Q: What chemical problem does this site on a nucleoside deaminase from Crenobacter pose?

A: The surface is mostly helical, with leucines lying among arginines and glutamates. A binder has to cover the greasy side chains while accommodating charges of both signs right beside them.

Q: The target sequence is: MHTLTEADDFDRAMLSRAVLEAEQARLAGDRPFGALIAEQGGRLLVLGRNREASNADPTAHAEVDALRKLGPRAPAGAAGLTLYASGEPCPQCAAAIFYSGIRRVVYAVGADTMRACEEEGAPVLKMGCREVFATGSHPVCVVGPVEVELGREVLRRHFGR

The starting design, an 80-residue minibinder, is: MKTAKEQWPRIARKFDRLDAKLADDDDDDDIDDAIDDLIDTIIDSYDNFDFDPNDEDDKFLKLQLLTSLRIARAYAAARR

How do they meet?

A: The binder's first helix runs past the target's Leu20, Arg17 and Arg43, while its third spans from the target's Met14 to Leu150 and Arg157. All structures and outcomes here are computed, not measured, with each effect taken from a model's rating of the predicted interface.

Q: Each variant builds on the best design so far, the reference. What does L22I/D57E do?

A: It ranks better than the start and becomes the reference. In the first helix, Ile22 trades the leucine's backbone hydrogen bond to the target's Arg43 for packing against Arg43 and Leu44. In the third, Glu57 keeps the aspartate's salt bridge to the target's Arg157. The new packing may help, but neither change is tested alone.

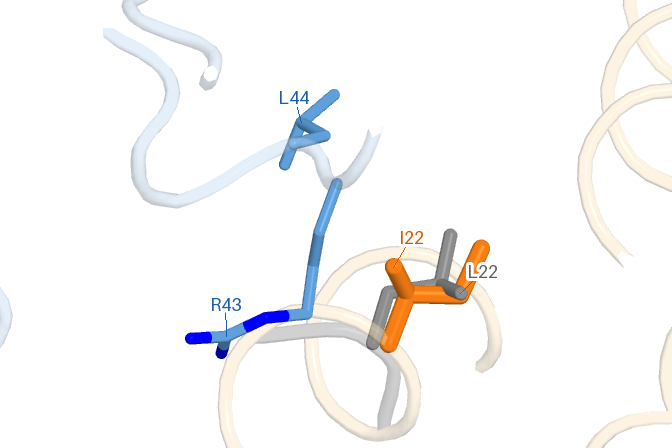
L22I beside the target's Arg43 and Leu44, with the old side chain gray, the new one orange and target residues blue. In every panel, a dashed line is a polar contact in that particular model; only those that persist from model to model count as bonds in the text.

Q: What about D24N/L63P?

A: This variant scores below the reference. Neutral Asn24 gives up a salt bridge to the target's Arg73. Pro63, in the third helix, still meets the target's Leu150, but the binder's Thr67 loses that leucine and its Arg70 loses a salt bridge to Glu149. Proline tends to distort helices, so either change could be responsible.

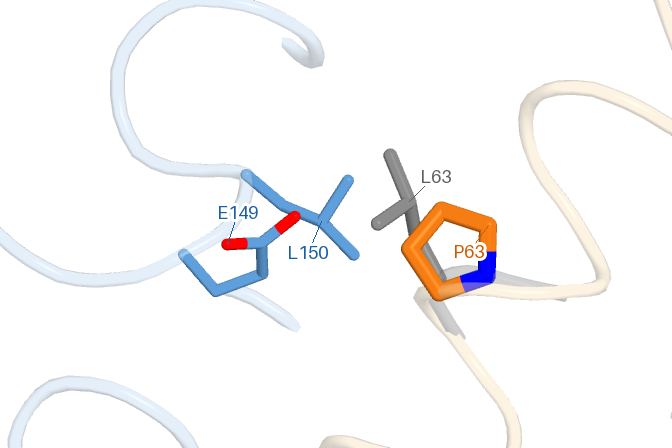
L63P with the target's Glu149 and Leu150.

Q: And W8V/F15W, in the first helix?

A: The pair ranks far worse. Trp8 covers the target's Leu20 and hydrogen-bonds to Gln24, whereas the small valine makes no lasting contact. Trp15 keeps the phenylalanine's contact with the target's Arg17 but not with Leu20. Both positions thus let go of the same leucine, a plausible cause of the drop.

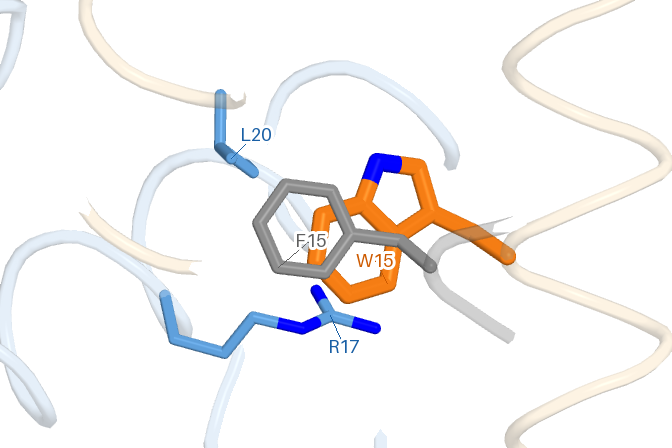
F15W with the target's Arg17 and Leu20.

Q: How does I71V fare?

A: It scores above the reference and is carried forward. Valine, one carbon shorter, stays against the target's Ser16 and Arg17 but no longer reaches Leu20. Earlier in the third helix, Leu63 gains contact with the target's Glu149, and Gln64 with Leu150. The smaller side chain may let that helix settle more closely.

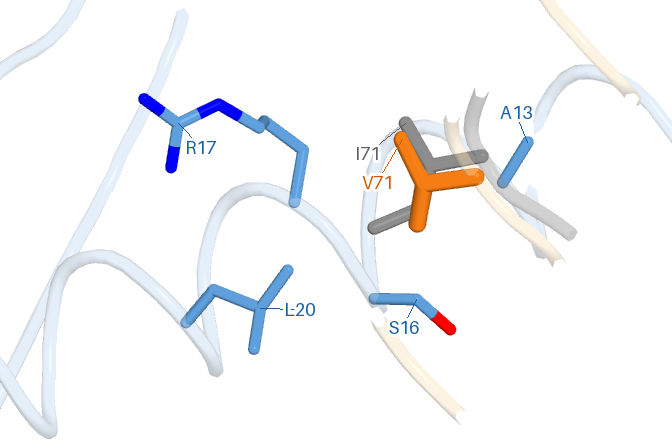
I71V with the target's Ala13, Ser16, Arg17 and Leu20.

Q: What happens with D16K/T67R?

A: The design falls far below the reference. In the first helix, lysine replaces Asp16's salt bridge to the target's Arg17 with a like charge that hardly reaches it. In the third, Thr67 rests on the target's Leu20 and Leu150. Arginine keeps those contacts and adds others, including a hydrogen bond to Glu149's backbone, but the binder's Leu63 and Gln64 lose their recent gains. Crowding, the charge reversal or both may be the cost.

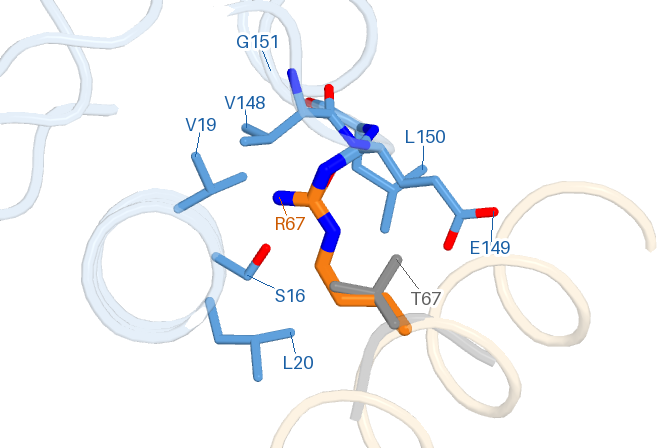
T67R with the target's Ser16, Val19, Leu20, Glu149 and Leu150.

Q: And E57D/L63E?

A: It ranks about level, so the reference stays. Aspartate at 57 pairs with the target's Arg157 just as glutamate does. Glu63 keeps the leucine's packing on the target's Glu149 and Leu150, though it loses Glu153 and puts a negative charge near Glu149. The binder's Thr67 and Arg70 also lose contacts, and the structure does not explain why so little changes overall.

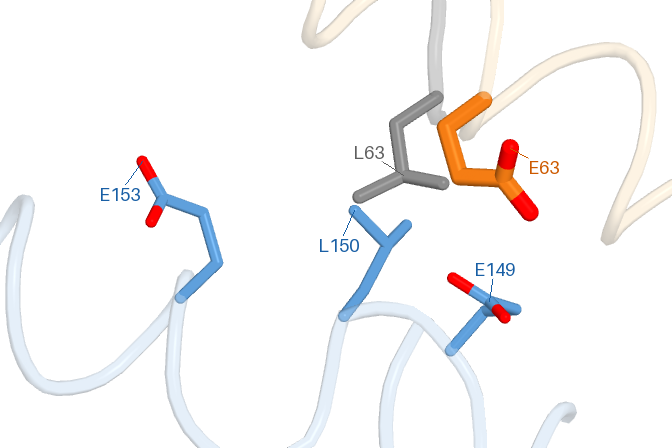
L63E with the target's Glu149, Leu150 and Glu153.

Q: What does T67S do alone?

A: It ranks worse. Serine keeps threonine's hydroxyl but lacks its methyl group, and it only grazes the target's Ser16, Leu20 and Glu149. The packing on Leu20 and Leu150 is gone, suggesting that the methyl fills a useful space between them.

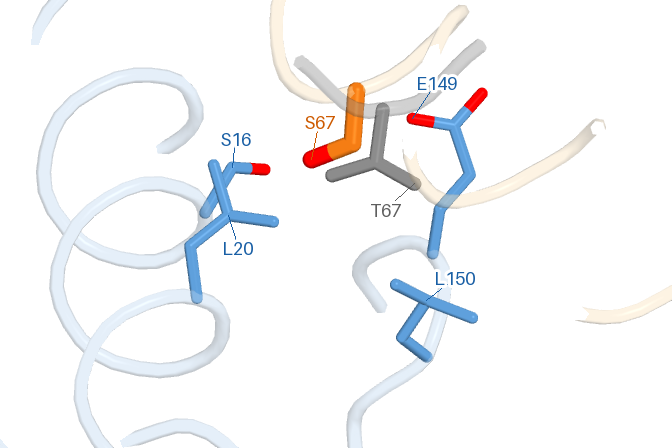
T67S with the target's Ser16, Leu20, Glu149 and Leu150.

Q: How about L63F/Y75L, in the third helix?

A: Together they score below the reference. Phe63 retains the target's Leu150 but loses Glu149 and Glu153, while Leu75 meets Met14 as the tyrosine does. In the first helix, Asp16 loses its salt bridge to the target's Arg17 and Ala23 its backbone hydrogen bond to Arg43. The whole binder may shift, though which change would drive that is unclear.

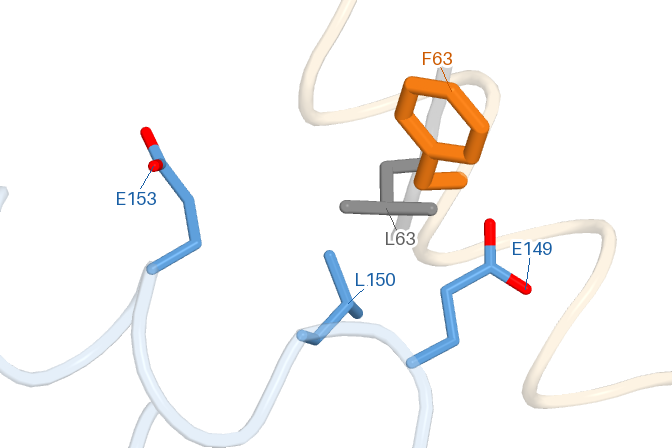
L63F with the target's Glu149, Leu150 and Glu153.

Q: What comes of F60K?

A: The variant ranks worse. The third helix's Phe60 lies across the target's Leu150 and Val154 and against Glu23, Glu153 and Arg157. Lysine forms a salt bridge to Glu23, but leaves both hydrophobic residues and brings positive charge near the target's Arg26 and Arg157. The ion pair apparently cannot replace the ring's broad cover.

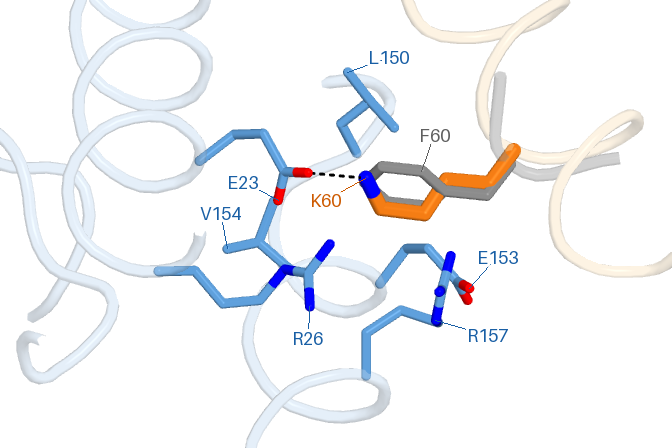
F60K with the target's Glu23, Arg26, Leu150, Glu153, Val154 and Arg157.

Q: And T67N?

A: It scores far below the reference. Asparagine hydrogen-bonds to the target's Ser16 and touches Glu149, yet abandons Leu20 and Leu150. Taken with the serine and arginine variants, this suggests that the spot suits a compact side chain with some nonpolar surface.

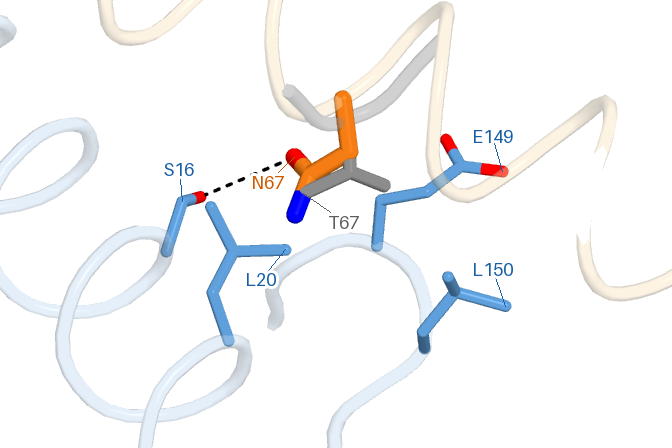
T67N with the target's Ser16, Leu20, Glu149 and Leu150.

Q: What does F15L/S68M do?

A: The ranking hardly moves, and neither change is kept. Leu15 holds on to the target's Arg17 but loses Leu20, while Met68, in the third helix, packs against Leu20 where serine only brushes it. The binder's Trp8 also loses its hydrogen bond to Gln24. Gains and losses may simply cancel.

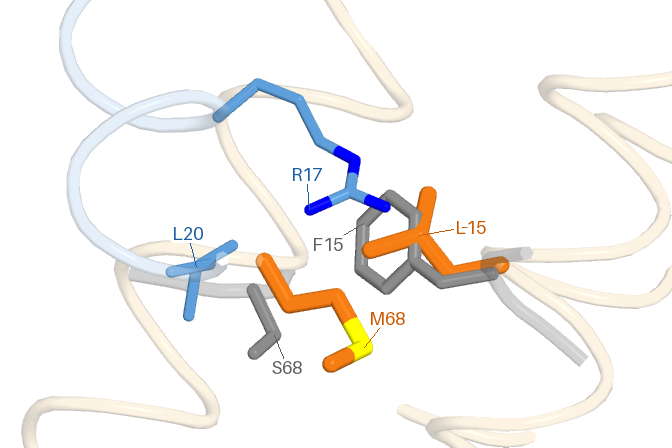
F15L/S68M with the target's Arg17 and Leu20.

Q: And D25N/F60K?

A: This combination ranks worse. Asn25, in a binder loop, largely loses the aspartate's contact with the target's Arg43. Lys60 again leaves the target's Leu150 and Val154, now without pairing with Glu23, and the binder's Glu57 loses its salt bridge to Arg157. Since F60K is unfavorable alone, little can be concluded about D25N.

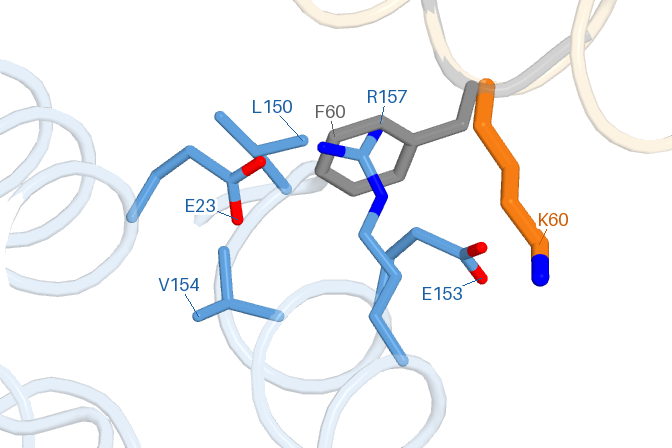
F60K with the target's Glu23, Leu150, Glu153, Val154 and Arg157.

Q: How does D16N/D25E compare?

A: It scores about even, leaving the reference in place. Asn16 turns the salt bridge to the target's Arg17 into a hydrogen bond and removes a like charge near Glu21. Glu25 stays against the target's Arg43 and adds a salt bridge to it. A charge at 16 seems dispensable, at least in this pairing.

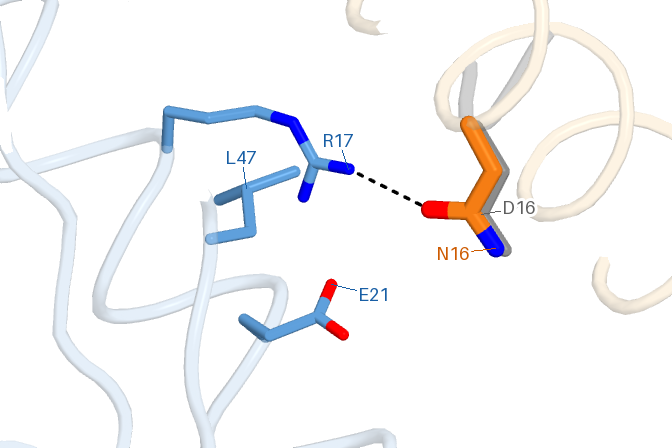
D16N with the target's Arg17, Glu21 and Leu47.

Q: What about A12L/F15L, in the first helix?

A: It ranks better and becomes the reference. Leu12, like the alanine, only skims the target's Gln24. Leu15 again keeps Arg17 and loses Leu20, and the binder's Trp8 loses its hydrogen bond. Elsewhere, Ile22 gains contact with the target's Leu44, Thr67 with Ser16, and Arg70 with Ala13. The direct contacts do not explain the improvement. A small repositioning might, but neither change can claim it alone.

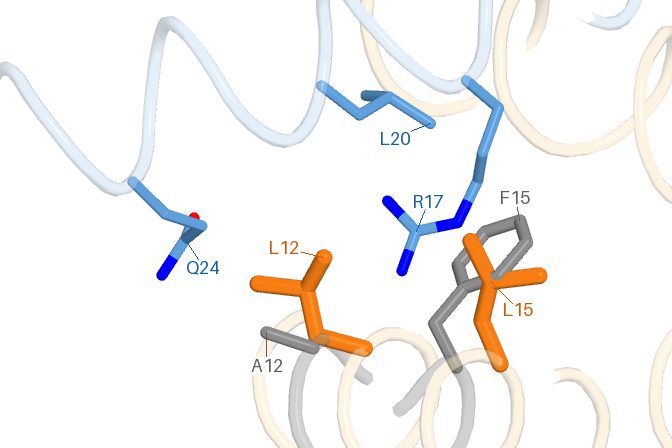
A12L/F15L with the target's Arg17, Leu20 and Gln24.

Q: And A23I/L66K?

A: There is no real difference in rank, so the reference stands. Ile23, in the first helix, keeps the alanine's backbone hydrogen bond to the target's Arg43 and its packing on Leu45, and adds Leu44. Position 66, in the third helix, has no stable target contact as leucine or lysine. The extra packing brings no evident benefit in this pair.

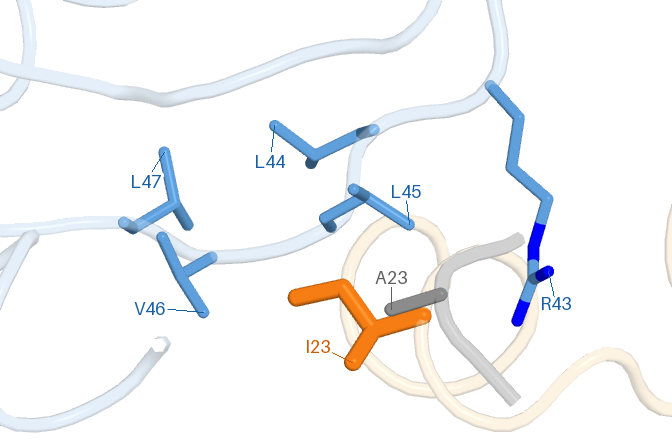
A23I with the target's Arg43, Leu44, Leu45 and Leu47.

Q: Which design is best overall?

A: The one carrying A12L/F15L/L22I/D57E/I71V. It ranks far better than the start and its predicted interface is confident, though whether it really binds is unknown.

Its sequence is: MKTAKEQWPRILRKLDRLDAKIADDDDDDDIDDAIDDLIDTIIDSYDNFDFDPNDEEDKFLKLQLLTSLRVARAYAAARR

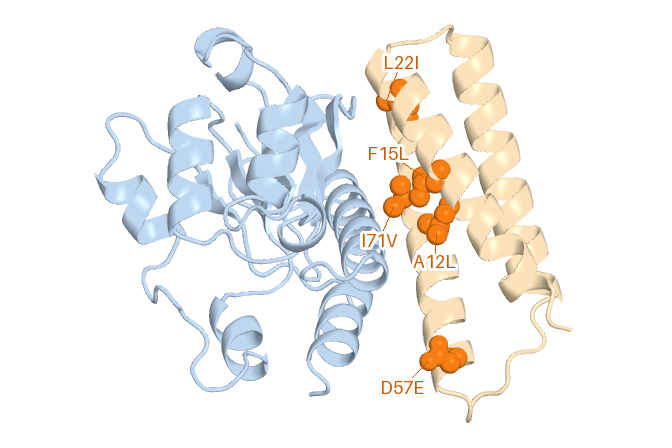
The final complex, with the target pale blue, the binder pale orange and side chains that differ from the start as orange spheres.

Q: So what does this target want from a binder?

A: The predictions favor well-fitted nonpolar cover for the target's Leu20, Leu150 and Val154. The clearest preferences are in the binder's third helix: a broad hydrophobic side chain like phenylalanine at 60, threonine at 67 between the two leucines, and valine over isoleucine at 71.

Evidence from paired changes is less certain. It supports keeping the binder's Trp8 on the target's Leu20, with leucines at 12 and 15 and isoleucine at 22. Around that packing, the best design sets Asp16 and Asp19 against the target's Arg17, and an acid at 57 against Arg157.

The predictions disfavor lysine at 60 and serine or asparagine at 67, even where a new salt bridge or hydrogen bond forms. Valine at 8, tryptophan at 15, lysine at 16, proline or phenylalanine at 63 and arginine at 67 also merit caution, although each appears only alongside another change.